The surface this antibody Fv covers on its target, a PTS EIIA type-2 domain-containing protein from Sneathia, is mostly helical, with a strand and a few loops completing it. It mixes hydrophobic side chains with histidines and charges of both signs.

The target: MDKLSSYLSLDLIKLHLNANTKEEMLKEMALLVKDKVTNFDKFYEALLDRESAGSTAMENGLCIPHTRNSYVKEFCIAVGTKEEGIDCSSIDGKKSTVFFLIISNDKTKLEHLDALVKISRVVNDEIATMVLSSTKSKEGFIELIKKLELR

The starting binder: VH: QVQLVQSGAEVKKPGASVKVSCKASGYTFTDYSINWVRQATGQGLEWMGWMDPNSGRTGYAQKFQGRVTMTRNTSISTAYMELSSLRSEDTAVYYCARGLTQLVPGFAFLMDVWGQGTTVTVSS VL: QSVLTQPPSVSAAPGQKVTISCSGSSSNIARFDVYWYQQLPGTAPKLLIYSDDIRASGIPDRFSGSKSGTSATLGITGLQTGDEADYYCGTADSSSNGGLVFGGGTKLTVL

Predicted complex (target, then binder):
Amino acid sequence: MDKLSSYLSLDLIKLHLNANTKEEMLKEMALLVKDKVTNFDKFYEALLDRESAGSTAMENGLCIPHTRNSYVKEFCIAVGTKEEGIDCSSIDGKKSTVFFLIISNDKTKLEHLDALVKISRVVNDEIATMVLSSTKSKEGFIELIKKLELR
Amino acid sequence: QVQLVQSGAEVKKPGASVKVSCKASGYTFTDYSINWVRQATGQGLEWMGWMDPNSGRTGYAQKFQGRVTMTRNTSISTAYMELSSLRSEDTAVYYCARGLTQLVPGFAFLMDVWGQGTTVTVSS
Amino acid sequence: QSVLTQPPSVSAAPGQKVTISCSGSSSNIARFDVYWYQQLPGTAPKLLIYSDDIRASGIPDRFSGSKSGTSATLGITGLQTGDEADYYCGTADSSSNGGLVFGGGTKLTVL
């Protein structure tokens, strides 16, 4: 099974998100993947609907927005960081600083599930999110992911 | 082989508590969630909650809030479910089941390995 | 009363096909992945189907899952006497804070 780093692309990483709210973050992250979808407005509506059914903010500053729907052309993962944090209503009350958007369709359900599992196991404590959210380059982000995969 | 082995049958009186154990082997205990599901005689399955062995965090079904406590001891790869203030309606088989992921509470209850079940009988 | 509604029982002859329905709502089946479990008499449940239509490891292709709107369906073809069991659907439910809810179960009898 491939490593989390093998799912990541430099062109889908945005360090220092402009967003200050959860809804702004979802929009900014969705725009990173607009070329991977057939109907952006319907795709974005589905992403919002998924988030409204239960926050995807995890403990320790990790947030994993995700959606599986027919408007997605191909599976991918987009990454965002916000060192200052965004309130995403996480169960531990902490602001989210590292964001993984997972998008998929009915043909890529297994990749979707595998990505969720790998992200949660690799980014599993506050130290991981702190070092990832402080990165200064996209290449540095991927190298940190590779190091975290080995621990 | 991946396995969950539960503690033996219990007979309790109303008002007592019961603590069921679930020992994991054959996999990394902290990589998977543990769910607890019960089944009264001749009835369907009822989800009680989940616990993340890595953090110890839990999510309980509303029906059991205030009566259930789910814990673990990672050094012996064992999960526990304690149900207090027992009533005759709590007579059931109690199962532990590992979940494939502990990512987002409420979304990935892919329970691929189950314990053998623990019968709890509550009678006066 | 289950949040997810299944018929209490279904029956069919060996070699035949049967379907088991699971009716829910926009708070559960329409939004979240559906899981199916088989429980043989006297045993723990076993995962059959996850993510609406993906068979678990070792499950033969005569078992299938599907979802449309607020309903999910388990299909079993080529029925065998060993398929006689209780079958449960399950999914997350946003009205229960994202907790798992099960259908009431369907007893399959192979006659």

HC and LC mark the binder's heavy and light chains, each numbered sequentially, and residues without a chain label are the target's. Every structure and effect on binding here was computed rather than measured. Each trial was compared with the parent, the best design up to that point.

The first trial, LC S94D, replaced a CDR-L3 serine resting against the target's Ala53. It was predicted to be highly detrimental to binding. No reliable pose emerged, so one can only guess that a carboxylate was poorly tolerated beside a nonpolar methyl group. The serine stayed.

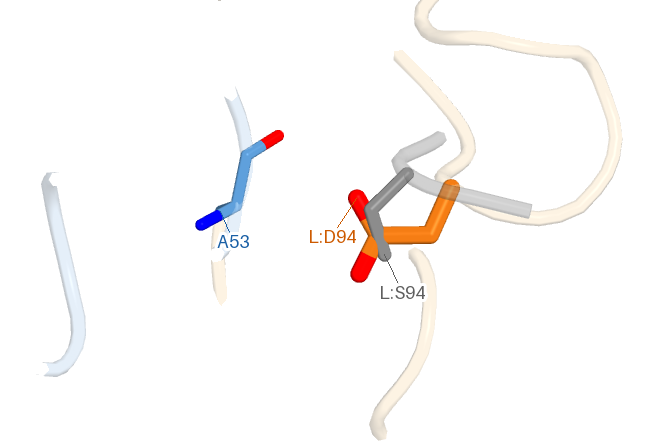
LC S94D with the target's Ala53, showing the old side chain in gray, the new one in orange and target residues in blue. Only one of the repeated predictions is pictured each time, with dashes for its possible hydrogen bonds; the description keeps to bonds found in a majority of the models.

LC S51K altered a CDR-L2 residue whose backbone hydrogen-bonded to Lys109. Carrying it, the binder was expected to attach far less firmly, and the mutation was dropped. Again the complex could not be modelled with confidence, though repulsion between the two lysines is a plausible cause.

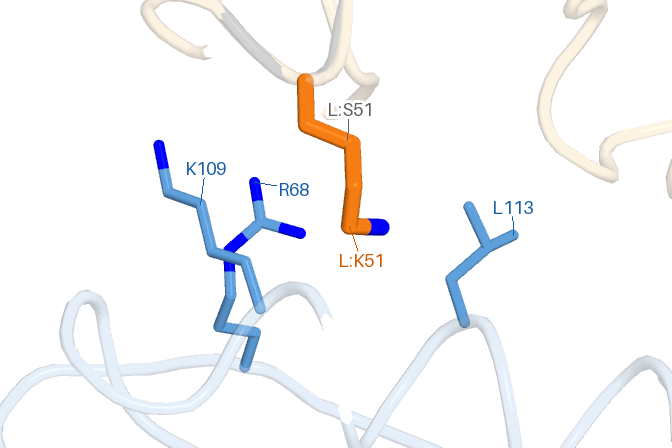
LC S51K laid onto the parent's pose, with the target's Arg68, Lys109 and Leu113.

In CDR-H2, HC R57Y replaced an arginine that lay against Glu59 and Asp92 and formed a salt bridge with the former. Predicted affinity increased, and this variant became the parent. The tyrosine touched both residues without the salt bridge. Its more rigid ring may have suited this loop, but the contacts alone do not explain the gain.

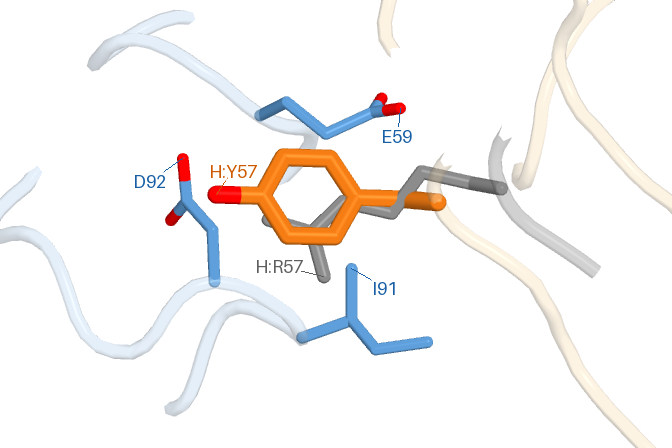
HC R57Y with the target's Glu59, Ile91 and Asp92.

The next trial paired HC L103V with LC F32V. The leucine only grazed Met58 and Glu59, while the phenylalanine sat against Ala53. The pair was judged likely to harm binding and was set aside. HC Val103 settled against Met58 and Ser120, whereas LC Val32 hardly reached Arg50 and Ala53. Lost light-chain packing may have outweighed the new contacts, though neither mutation was tested alone.

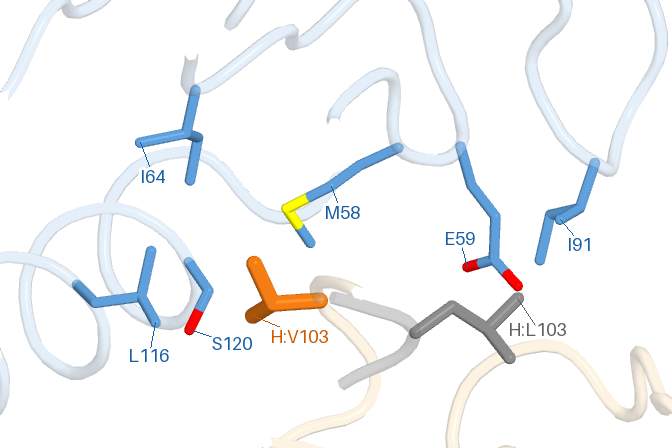
HC L103V with the target's Met58, Glu59, Ile64, Ile91, Leu116 and Ser120.

HC N54Y changed a CDR-H2 asparagine that hydrogen-bonded to the backbone of Asn124. With it, the binder was predicted to hold less firmly, so the parent stood. The tyrosine leaned on Asn124 but made no hydrogen bond, suggesting that a short, well-placed amide was worth more here than bulk.

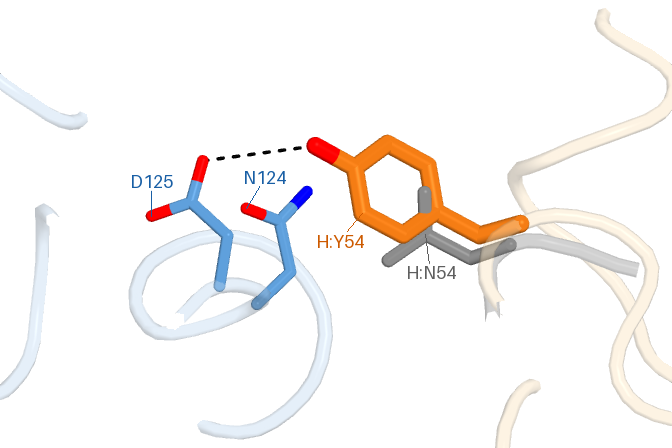
HC N54Y with the target's Asn124 and Asp125.

LC F32I and LC D52G came together, replacing the ring on Ala53 and an aspartate that formed salt bridges with Arg68 and Lys109. Computed affinity fell sharply, and neither was kept. There was no trustworthy pose to inspect. Removing an acid from between two basic residues could be costly, but so could losing the ring or loosening the loop with glycine.

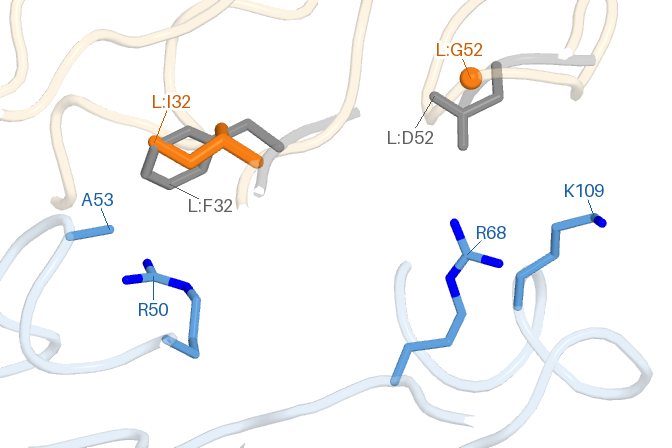
LC F32I and LC D52G with the target's Arg50, Ala53, Arg68 and Lys109.

LC S94T returned to the serine beside Ala53. It was predicted to be neutral for binding, and the parent was unchanged. Threonine made the same contact, so there seems to be room for an extra methyl group, and aspartate's trouble may have been its charge.

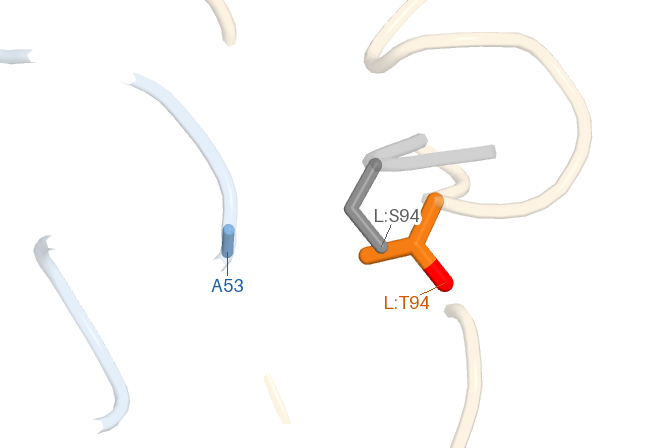
LC S94T with the target's Ala53.

In CDR-H3, HC G106E put a side chain where glycine had made no consistent contact. The resulting binder was expected to attach more firmly and became the parent. The glutamate formed a salt bridge with Arg50 and a hydrogen bond with His66. HC Val104 also came against His66, while HC Asp31 lost its backbone hydrogen bond to Arg121. Giving an idle position two polar partners probably more than covered that loss.

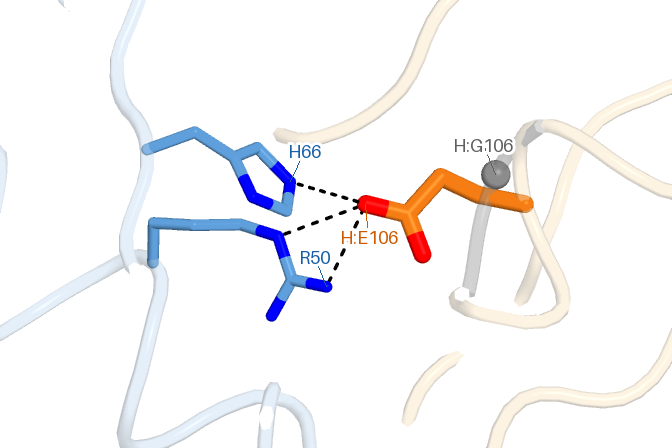
HC G106E with the target's Arg50 and His66.

LC D53Q exchanged an aspartate, salt-bridged to Lys109, for a neutral amide. Modelled affinity decreased, and the aspartate was retained. Glutamine still touched Lys109 and hydrogen-bonded to it, which suggests that the negative charge itself mattered.

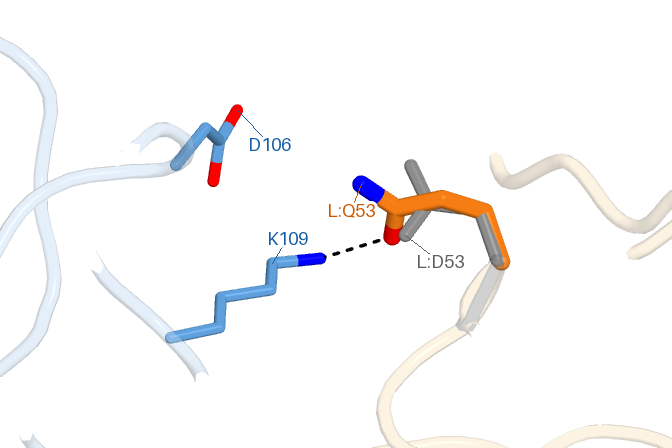
LC D53Q with the target's Asp106 and Lys109.

Another trial combined HC Y57R with LC S94G, removing the tyrosine on Glu59 and Asp92 and the serine on Ala53. The combination was likely detrimental to binding, according to the prediction, and went no further. The arginine regained its Glu59 salt bridge and touched Ile91, but the glycine scarcely met Ala53. Elsewhere, HC Leu103 gained contact with Ile119, while HC Trp50 left Ile91 and HC Phe107 left His66. The decline cannot be assigned to either mutation.

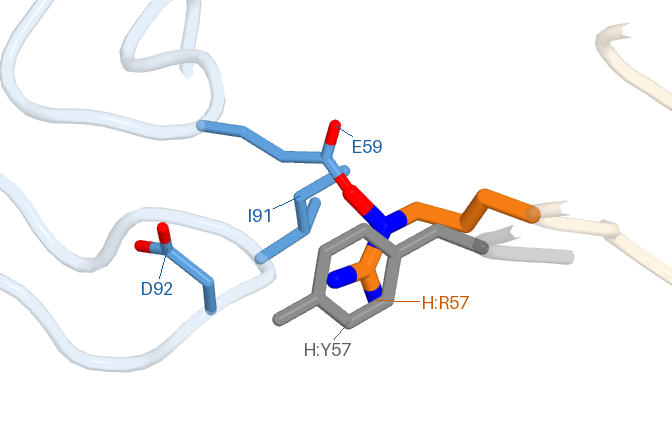
HC Y57R with the target's Glu59, Ile91 and Asp92.

HC D52N and HC F107Y were also tried as a pair. The aspartate sat close to the similarly charged Glu59, and the phenylalanine lay against His66, Leu113 and Leu116. Carrying both, the binder was predicted to grip more firmly, making it the new parent. HC Asn52 hydrogen-bonded to Glu59, and HC Tyr107 to His112 while keeping both leucine contacts. HC Gln102 gained a hydrogen bond to the Ser120 backbone, and HC Pro105 met Met58. Contacts lapsed between HC Trp50 and Ile91, HC Tyr57 and Asp92, and HC Leu103 and Met58. Relieved repulsion, the new hydroxyl or both could account for the improvement.

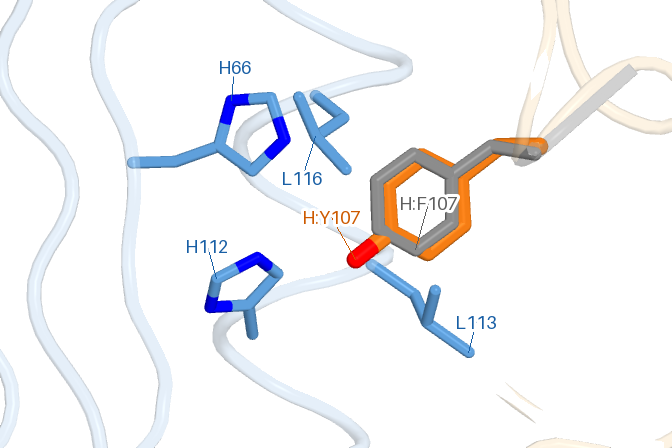
HC F107Y with the target's His66, His112, Leu113 and Leu116.

In CDR-L1, LC R31K replaced an arginine that formed a salt bridge with Asp49 and touched Ala53. Predicted affinity roughly matched that of the parent, which was kept. Lysine preserved the salt bridge but not the Ala53 contact, so charge was probably the main contribution here.

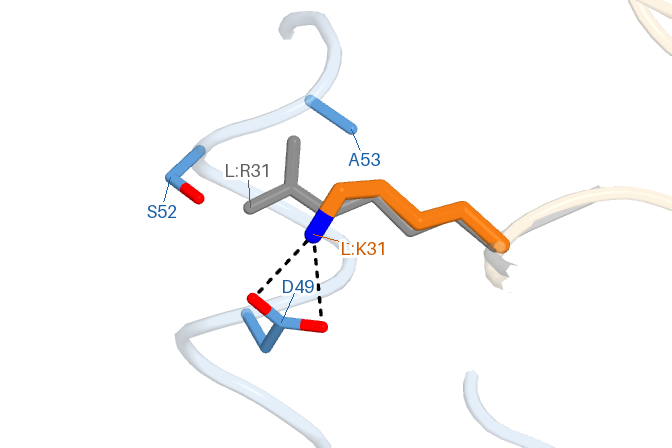
LC R31K with the target's Asp49, Ser52 and Ala53.

HC D31E and LC F32Q changed an aspartate now salt-bridged to Arg121 and a ring now lying across Arg50 and Ala53. Together they were predicted to weaken binding, and both were discarded. The glutamate kept the packing and salt bridge with Arg121, while the glutamine merely brushed Ala53. The lost ring is the likelier culprit, although this trial did not isolate it.

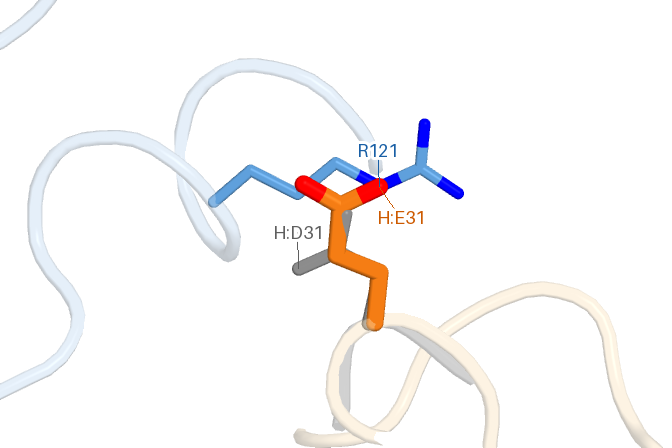
HC D31E with the target's Arg121.

LC F32M then changed that same ring on Arg50 and Ala53 by itself. This binder was expected to attach about as firmly as the parent and did not replace it. Methionine still rested on Arg50, hinting that a long hydrophobic side chain can stand in for an aromatic one.

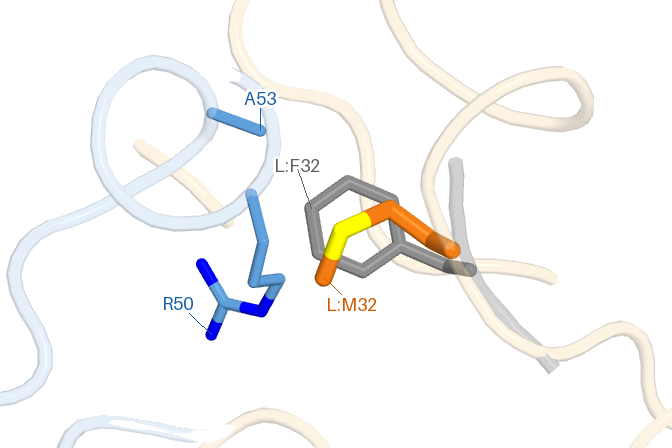
LC F32M with the target's Arg50 and Ala53.

HC Y57R was next made alone, replacing a tyrosine that now touched Glu59 and Ile91. Computed affinity was about level with the parent's, and the tyrosine stayed. Arginine covered both residues, reached Asp92 and restored the Glu59 salt bridge. Tyrosine's earlier advantage may therefore have depended on its surroundings, which had since changed.

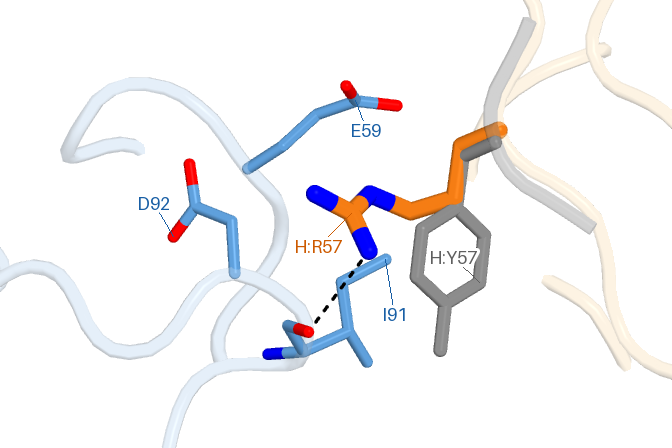
HC Y57R with the target's Glu59, Ile91 and Asp92.

HC S55R and LC D53Y replaced a serine hydrogen-bonded to Glu59 and the aspartate paired with Lys109. They were predicted to be very damaging to binding and were not adopted. The arginine lay against Glu59 and hydrogen-bonded to Asn60, while the tyrosine lay against Lys109 and bonded to the Asp106 backbone. HC Tyr57 regained Asp92 and HC Leu103 regained Met58, but HC Gln102 lost its bond to Ser120 and HC Pro105 left Met58. Losing the Lys109 salt bridge probably contributed, as with LC D53Q, though the arginine may share the blame.

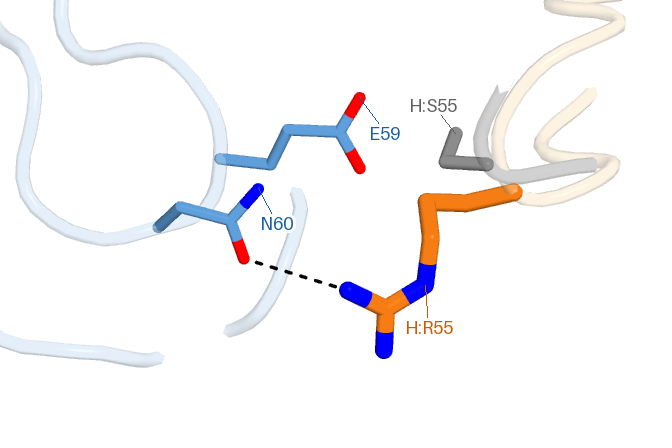
HC S55R with the target's Glu59 and Asn60.

The best design overall carried HC D52N, R57Y, G106E and F107Y, with the light chain unchanged. It was predicted to bind far better than the starting binder, and its interface was modelled with confidence.

Its sequence: VH: QVQLVQSGAEVKKPGASVKVSCKASGYTFTDYSINWVRQATGQGLEWMGWMNPNSGYTGYAQKFQGRVTMTRNTSISTAYMELSSLRSEDTAVYYCARGLTQLVPEYAFLMDVWGQGTTVTVSS VL: QSVLTQPPSVSAAPGQKVTISCSGSSSNIARFDVYWYQQLPGTAPKLLIYSDDIRASGIPDRFSGSKSGTSATLGITGLQTGDEADYYCGTADSSSNGGLVFGGGTKLTVL

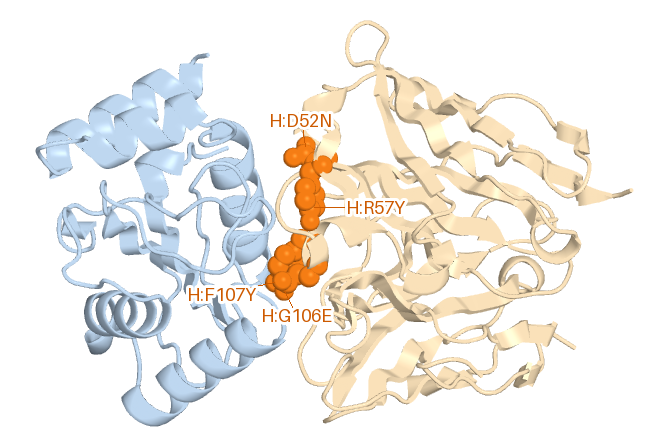
The whole final complex, with the target in pale blue, the binder in pale orange and side chains that differ from the start as orange spheres.

For this target, the predictions favor hydrophobic packing supported by matched charges. HC Leu100, Val104, Pro105 and Tyr107, with LC Tyr50 and Ile54, cover the target's Met58, Leu110, Leu113, Leu116 and Val117. Acids suit its basic residues: HC Glu106 for Arg50, HC Asp31 for Arg121, LC Asp33 and LC Asp52 for Arg68, and LC Asp53 for Lys109. Single mutations support HC Glu106 and LC Asp53 most directly. Opposite Asp49, either arginine or lysine serves at LC 31.

Around Glu59 and Asn124, the favored design uses small, neutral hydrogen-bonding residues at HC 52, 54 and 55, and accepts tyrosine or arginine at HC 57. Near Ala53, the predictions prefer phenylalanine or methionine at LC 32 and serine or threonine at LC 94. They argue against lysine at LC 51, aspartate at LC 94, a bulky ring at HC 54, and giving up the acids that face Lys109.